# Fitting a nanobody to primosomal replication protein N

A glutamate sits on a helix of primosomal replication protein N, its negative charge right beside a patch of prolines, glycines and small hydrophobic side chains. This patch, on the protein from Chitinibacteraceae, is the site for a 124-residue nanobody.

Target sequence: MTKSNRVLLYGTLIEKQTLRVTPAGIPVLELVVLHESEQLENDTPRRVTLEAPARASGPVAEALSKLQIGQELKVAGFLVSMGQKFRRRLVLHIEQYELLN

Starting nanobody: QVQLQESGGGLVQTGGSLRLSCKASGRTFNLYRRAWSRQAPGKQREFVASIRISDGSTYYSGSVKGRFTVSRDNAKETVYLQMNDLKPEDSAVYYCAAVLGVTSGGFLGLKEYWGRGTQVTVSS

Folding the sequences together gives this model.
């Protein structure tokens, strides 16, 4: 049985680091997606604001690295920890994205 | 499954040159990159150079750029690392890697395959 771990998030690219590479030559991009919305909680609107630390690798990282700060986008992926020493620090691993106009 | 075998390592004097080869065998469907890394004693394995298969673009770490050239021969399933103007700090075990795209559950991922390495020693 495959356990689900999927996140879909609309937001704005507010920060990106310079591409780095793994020992195998896989490009990795670290970035931050700002999300602002209103969500219903018990039928009551609630403002939600967050800055999601995110990471992409391979072809997606290459493509995202070319985007300008301020680009609105929809990202899809799954949550991972920042590392084994930081299991409570979540990072959105982006598998796909779509530009919003 | 992909198997990789490096060759061409050895002892060379400072300022000298070597050419490493890495032959791939097995399935290379969805090949994304071929790469070279190195590991000196007491240090972590570090990226050296790669080729992106889709367009042949080459990439180099700052420490080797201008001195090393990565290339490929698709007919032989082989990539090369031409190392010129070698320095003692280039001494390491050199590993090649192949990175393939894989499909799992409707998502694409990447799978790394590594060779066993070849020793390069640069003497003063």
């Amino acid at each position: 049985m495959t356990k689900s771990n999927r996140v879909l998030l609309y937001g704005t690219l507010i920060e990106k680091q310079t591409l780095r590479v793994t020992p195998a030559g896989i490009p990795v991009l670290e970035l931050v997606v700002l999300h602002e919305s209103e969500q219903l909680e018990n039928d009551t609107p609630r403002r939600v604001t967050l800055e999601a630390p995110a990471r992409a690798s391979g072809p997606v990282a290459e493509a995202l690295s070319k985007l300008q700060i301020g680009q609105e986008l929809k990202v899809a992926g799954f949550l991972v920890s920042m590392g084994q020493k930081f299991r409570r620090r979540l990072v959105l691993h982006i598998e796909q994205y779509e530009l919003l106009n | 499954q992909v198997q990789l075998q490096e060759s061409g390592g050895g002892l060379v004097q400072t300022g000298g040159s070597l050419r490493l080869s890495c032959k791939a065998s097995g399935r290379t469907f969805n090949l994304y990159r071929r790469a070279w890394s190195r590991q000196a004693p007491g240090k972590q394995r570090e990226f050296v150079a790669s080729i992106r298969i889709s367009d042949g673009s080459t990439y180099y770490s700052g420490s080797v750029k201008g001195r090393f050239t990565v290339s490929r021969d698709n007919a032989k399933e082989t990539v090369y690392l031409q190392m010129n103007d070698l320095k003692p700090e280039d001494s390491a075990v050199y590993y090649c890697a192949a990175v393939l795209g894989v499909t799992s559950g409707g998502f694409l991922g990447l799978k790394e395959y590594w060779g066993r390495g070849t020793q390069v020693t640069v003497s003063s």

Residues are numbered sequentially along each chain, not by an antibody scheme. All structures and outcomes here are computed, so "better" and "worse" describe predictions rather than measured affinities.

The glutamate is the target's Glu62, on the same helix as Pro59 and Val60. Nearby, the stretch from Val21 to Pro27 forms a turn that displays Pro23, Ala24, Gly25 and Ile26, while Arg6 and Glu95 offer further charges. A script picks the replacements, and each variant is compared with the reference, the best design up to that point.

## Phe107Lys/Leu108Gln

For Phe107Lys/Leu108Gln, both in CDR3, predicted binding moves upward. The binder's Phe107 rests against the target's Arg6 and Glu95, whereas the lysine puts a positive charge near the equally positive Arg6. Position 108 has no lasting contact as either leucine or glutamine. These contacts do not explain the gain, and neither replacement can be credited alone. The pair becomes part of the reference.

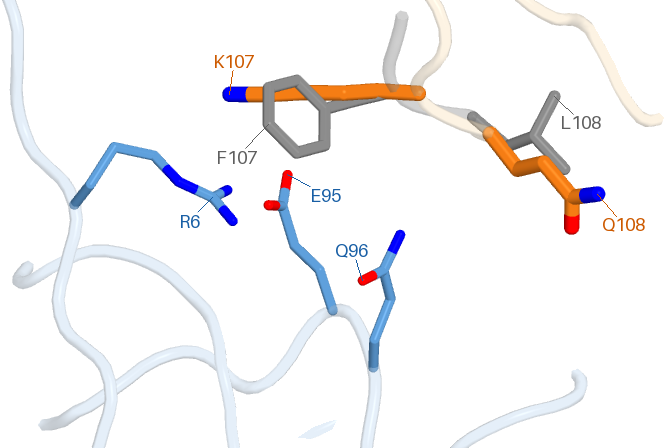
Phe107Lys/Leu108Gln by the target's Arg6, Glu95 and Gln96, with old side chains in gray, new ones in orange and target residues in blue. These views use one predicted model apiece and draw its polar contacts as dashes; the text goes by what most predictions agree on, which may be fewer bonds.

## Arg33Gly

In the Arg33Gly variant, the binder's modelled hold on the target is weaker. Arg33, in CDR1, forms a salt bridge with the target's Glu62, lies against Pro27 and hydrogen-bonds to the backbone of Gly25. Glycine has no side chain to do any of this, which probably accounts for the decline. Arg33 stays.

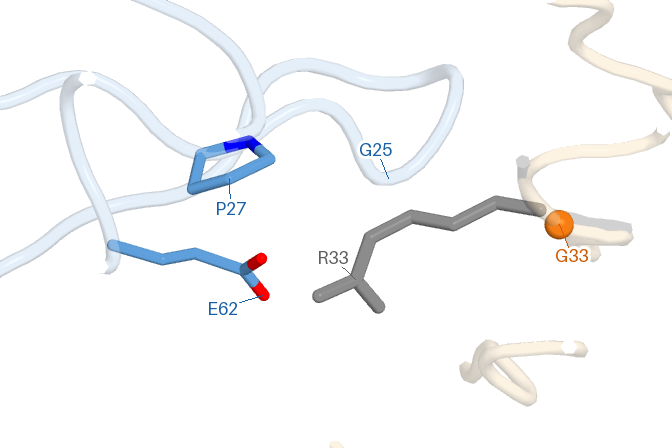
Arg33Gly with the target's Gly25, Pro27 and Glu62.

## Glu112Ile

Swapped into the reference, Glu112Ile boosts predicted binding. Both side chains at this CDR3 position touch the target's Ala24 and Ile26. Those neighbors offer a carboxylate no compensation for the water it sheds, so isoleucine is plausibly the more comfortable fit.

The interface also shifts. The binder's Ser50 now touches Gly25 and hydrogen-bonds to its backbone, and its Tyr59 reaches Leu19. Meanwhile Arg33 gives up its own bond to Gly25, and Ala35 leaves Ala24. Ile112 is carried forward.

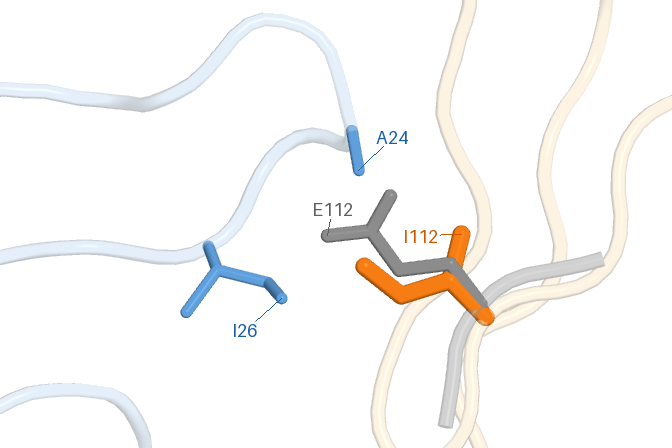
Glu112Ile beside the target's Ala24 and Ile26.

## Tyr59Arg

The model suggests that Tyr59Arg hinders recognition of the target. The binder's Tyr59, in CDR2, spreads over the target's Leu19, Val21 and Pro27 and hydrogen-bonds to Glu62. Arginine might seem a natural partner for that glutamate, but it touches only Val21. Ser50 also loses Gly25, although Arg33 settles against Pro27. The position appears to need a ring for the nonpolar surface more than another positive charge, and tyrosine remains.

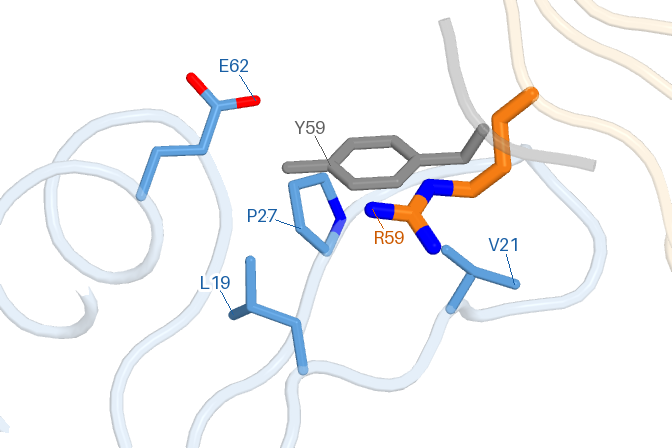
Tyr59Arg among the target's Leu19, Val21, Pro27 and Glu62.

## Arg33Tyr/Arg52Lys

With Arg33Tyr/Arg52Lys included, the binder is expected to fall far short of the reference. Arg33 and the CDR2 residue Arg52 each form a salt bridge with the target's Glu62. Tyrosine removes one charge, and lysine keeps the other on a shorter side chain with fewer hydrogen-bond donors. The variant cannot be placed reliably on the target, so its contacts are unknown and the blame cannot be divided. Both arginines stay.

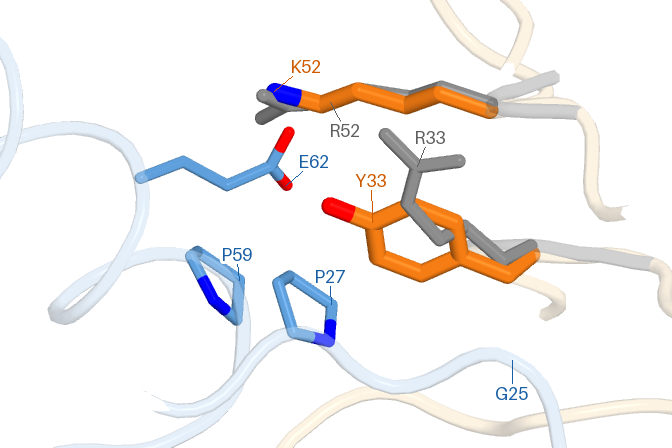
Arg33Tyr/Arg52Lys laid onto the earlier design's pose, with the target's Gly25, Pro27, Pro59 and Glu62.

## Ile112Val

Relative to the reference, Ile112Val is predicted to bind worse. Valine, one carbon shorter than isoleucine, still touches the target's Ala24 but no longer reaches Ile26. Taken with the earlier glutamate, this suggests that position 112 needs both nonpolar character and enough length to span the two residues. Isoleucine is kept.

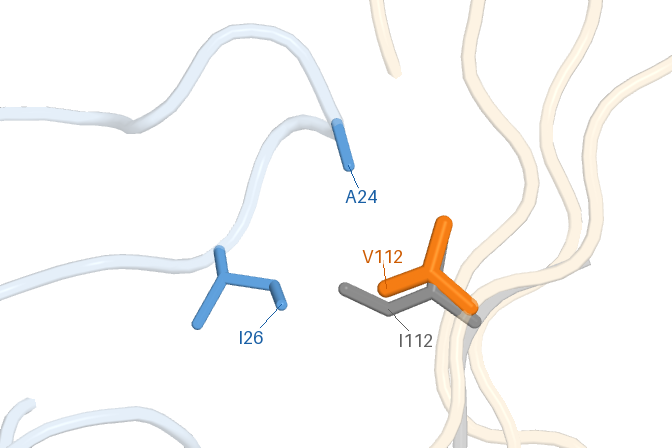
Ile112Val next to the target's Ala24 and Ile26.

## Leu110Gly

For Leu110Gly, computed binding goes sharply downward. Leu110, in CDR3, nestles against the target's Ile26 and Pro59, linking the turn to the helix, and glycine holds on to neither. The binder's Arg33 regains its bond to the Gly25 backbone and Lys107 moves away from Arg6, but these changes evidently do not compensate. Lost hydrophobic packing is the likely cost, perhaps along with a floppier loop. Leu110 stays.

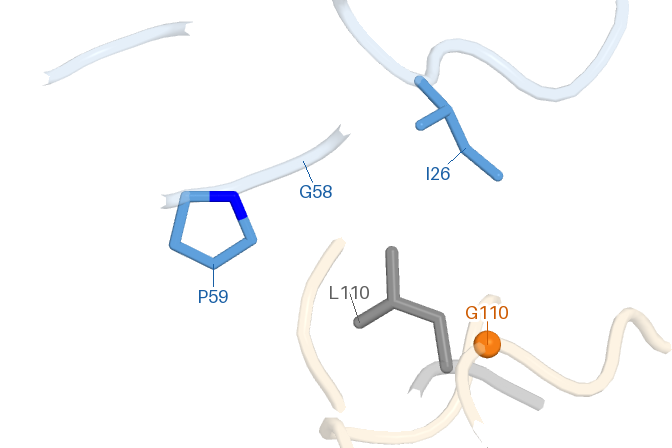
Leu110Gly with the target's Ile26, Gly58 and Pro59.

## Tyr32Phe

In the Tyr32Phe variant, the predicted grip on the target is much weaker. The binder's Tyr32, in CDR1, lays its ring against the target's Pro27, Gly58 and Pro59, and it hydrogen-bonds to Glu62 and the Gly58 backbone. Phenylalanine lacks only the hydroxyl, yet the model finds no dependable binding arrangement. By inference, that hydroxyl helps fix the nanobody in place. Tyrosine is retained.

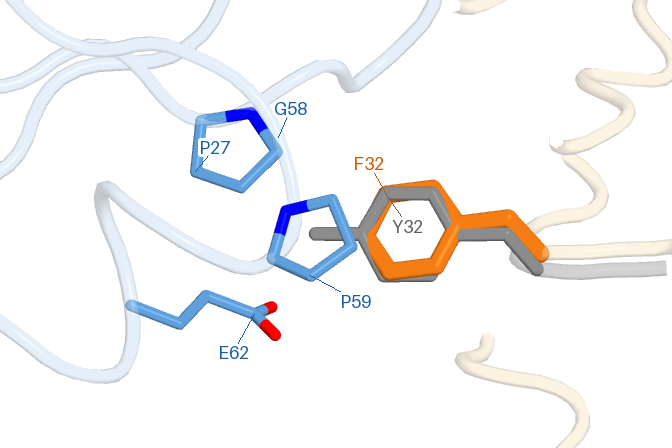
Tyr32Phe against the target's Pro27, Gly58, Pro59 and Glu62.

## Arg33Val/Ala97Leu

Introduced together, Arg33Val/Ala97Leu severely impairs modelled binding. Valine cannot reproduce the salt bridge from Arg33 to the target's Glu62. Ala97, at the base of CDR3, only grazes the target's Ala24, and leucine adds bulk there. No trustworthy pose emerges to show whether that bulk fits. The lost charge is a reasonable suspect given Arg33Gly, but either replacement could contribute, and neither is kept.

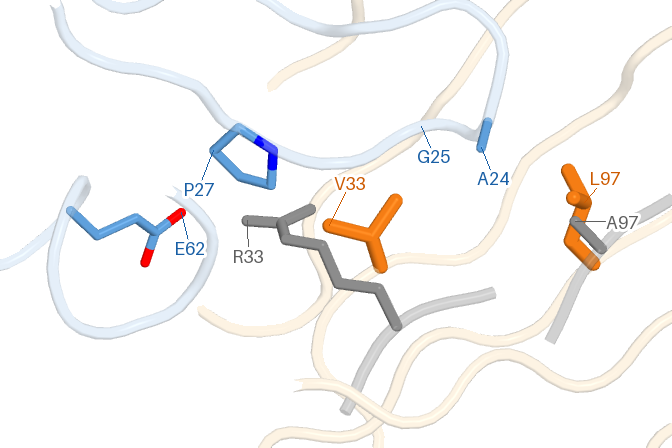
Arg33Val/Ala97Leu near the target's Ala24, Gly25, Pro27 and Glu62.

## Arg52Val/Leu110Pro

The model suggests that Arg52Val/Leu110Pro greatly hinders recognition. In the reference, Arg52 pairs with the target's Glu62, and Leu110 covers Ile26 and Pro59. Valine removes the charge, while proline shortens the hydrophobic reach and constrains the CDR3 backbone. The variant's placement is too uncertain to tell these effects apart, and the reference stands.

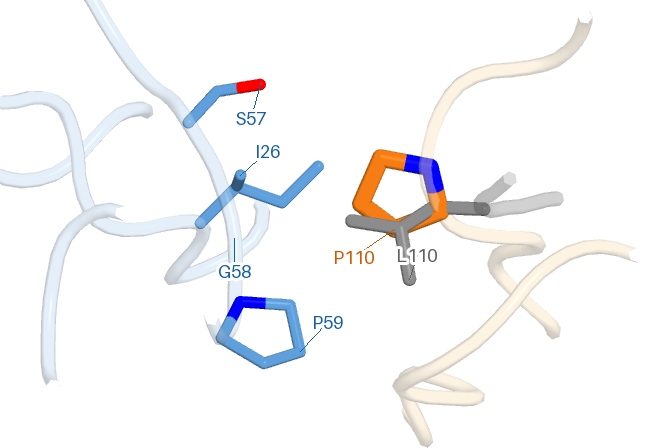
Leu110Pro with the target's Ile26, Ser57, Gly58 and Pro59.

## Tyr32Leu/Leu110Ile

As long as it carries Tyr32Leu/Leu110Ile, the binder is expected to underperform the reference by a wide margin. Leucine at 32 has neither the ring that meets the target's Pro27, Gly58 and Pro59 nor the hydroxyl for hydrogen bonding. Isoleucine at 110 moves the branch point of a side chain that sits against Ile26 and Pro59. No reliable complex is predicted. Since Tyr32Phe alone is so costly, this result says little about isoleucine at 110. Both replacements are dropped.

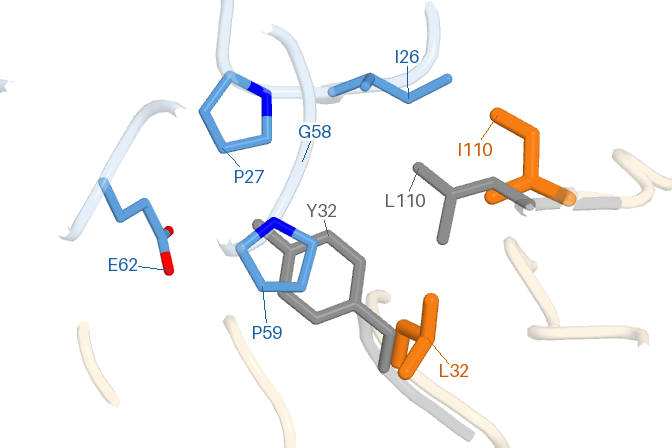
Tyr32Leu/Leu110Ile around the target's Ile26, Pro27, Gly58, Pro59 and Glu62.

## Arg52Phe

Compared with the reference, Arg52Phe is predicted to bind far worse. An aromatic ring cannot take over the salt bridge to the target's Glu62, and the model again fails to settle on a pose. Here position 52 changes alone, giving the clearest evidence that its arginine matters. Its charge and shape may both count, since the variants with lysine or valine also fare poorly, albeit alongside other replacements. Arg52 stays.

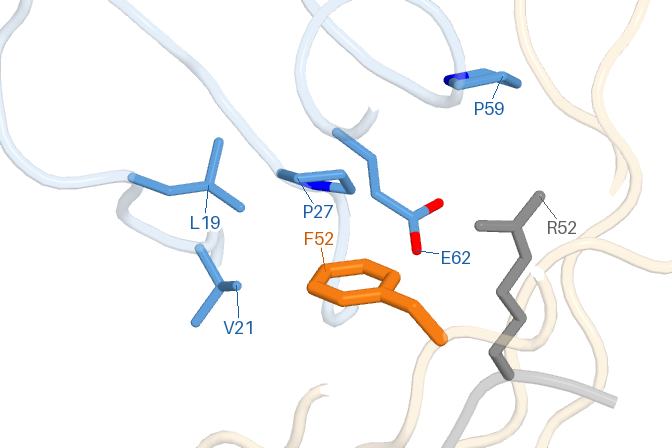
Arg52Phe with the target's Leu19, Val21, Pro27, Pro59 and Glu62.

## Tyr32Trp

For Tyr32Trp, predicted binding heads steeply downward. Tryptophan still lies against the target's Pro27, Gly58 and Pro59, but the hydrogen bonds to Glu62 and the Gly58 backbone disappear. Elsewhere, the binder's Ser50 loses Gly25 and its Tyr59 loses Leu19, hinting that the larger ring nudges the nanobody out of position. As with phenylalanine, an aromatic surface alone seems insufficient, so Tyr32 remains.

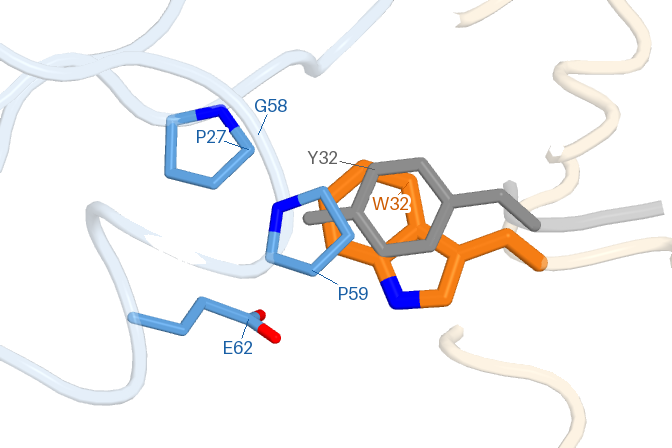
Tyr32Trp against the target's Pro27, Gly58, Pro59 and Glu62.

## Gly101Asp/Lys107His

In the Gly101Asp/Lys107His variant, the binder's computed hold on the target is stronger. In the reference, Lys107 forms a salt bridge with the target's Glu95 but also sits near the like charge of Arg6. Histidine, usually neutral, leans on Glu95 and hydrogen-bonds to it without that repulsion. Asp101 just brushes the target's Pro59, where glycine had no lasting contact.

The binder's Gln108 now engages too, hydrogen-bonding to the side chain and backbone of Ser57 and resting against Val60. Charge relief and a better seated CDR3 could both help, though the share of each replacement is unknown. Both enter the reference.

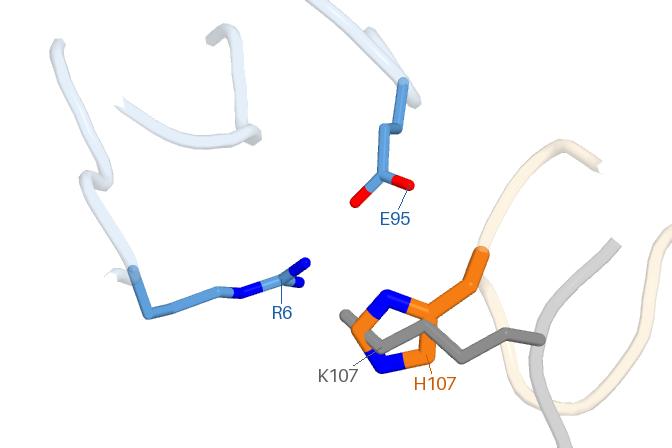
Lys107His by the target's Arg6 and Glu95.

## Arg33Ser

Swapped into this new reference, Arg33Ser badly impairs predicted binding. Serine is short and uncharged, and the salt bridge to the target's Glu62 goes with nothing in its place. The binder's Tyr32 also loses its bond to the Gly58 backbone, and Ser50 loses Gly25. A new hydrogen bond from the binder's Gly106 backbone to Gln96 does not make up the difference. Like the other replacements at 33, serine points to a need for a long, positive side chain, and arginine is kept.

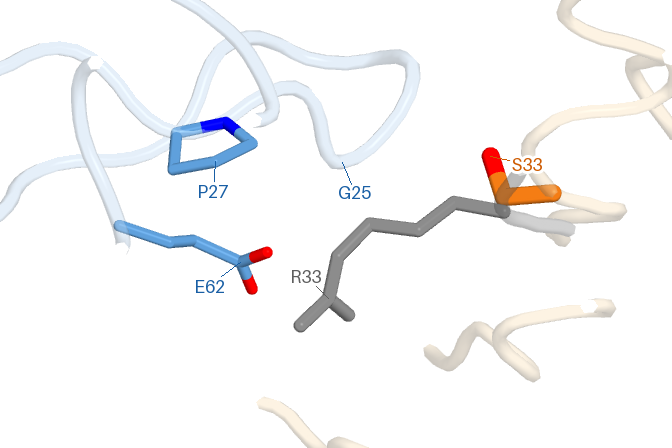
Arg33Ser with the target's Gly25, Pro27 and Glu62.

## Tyr32His

The model suggests that Tyr32His strongly hinders recognition. Histidine is aromatic and can hydrogen-bond, but it is shorter than tyrosine. It only skims the target's Pro59 and loses Pro27, Gly58 and Glu62. The binder's Arg33 moves onto Gly25 and Ala35 returns to Ala24, while Ser50 loses Gly25 and Tyr59 loses Leu19. A polar ring apparently needs tyrosine's reach to work here, and Tyr32 stays.

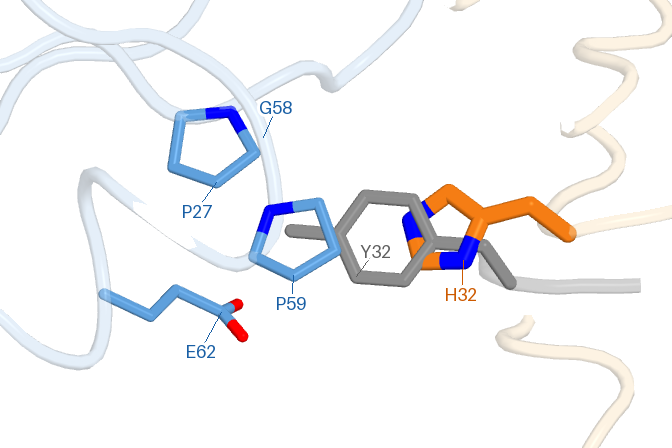
Tyr32His near the target's Pro27, Gly58, Pro59 and Glu62.

## The best design

The best design carries Gly101Asp/Phe107His/Leu108Gln/Glu112Ile, all in CDR3. It is predicted to bind far better than the starting nanobody, and its interface is modelled with confidence.

Final sequence: QVQLQESGGGLVQTGGSLRLSCKASGRTFNLYRRAWSRQAPGKQREFVASIRISDGSTYYSGSVKGRFTVSRDNAKETVYLQMNDLKPEDSAVYYCAAVLDVTSGGHQGLKIYWGRGTQVTVSS

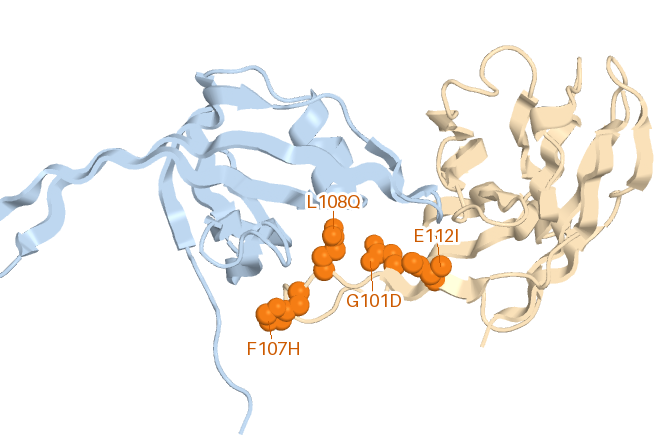
The final complex, with the target in pale blue, the binder in pale orange and the side chains that differ from the start as orange spheres.

## What this target wants

The predictions favor surrounding the target's Glu62 with salt bridges from the binder's Arg33 and Arg52 and hydrogen bonds from its Tyr32 and Tyr59. The tyrosines also cover nearby nonpolar surface. Position 32 is especially demanding, as phenylalanine, tryptophan and histidine all fall far short.

Over the target's Ala24 and Ile26, the predictions favor hydrophobic side chains with enough reach, namely Leu110 and Ile112, supported by Val99. The binder's Ser37, Phe47, Ser50 and Trp114 line the rest of that turn, though no variant tests them. Toward the target's Glu95 and Ser57, the favored design uses the hydrogen-bonding His107 and Gln108, whose benefit is seen only in combination with other replacements.

The changes to avoid, by these predictions, are removing a partner of Glu62, trading a tyrosine for a lookalike or a charge, shrinking the side chains at 110 and 112, and placing a carboxylate against Ala24 and Ile26.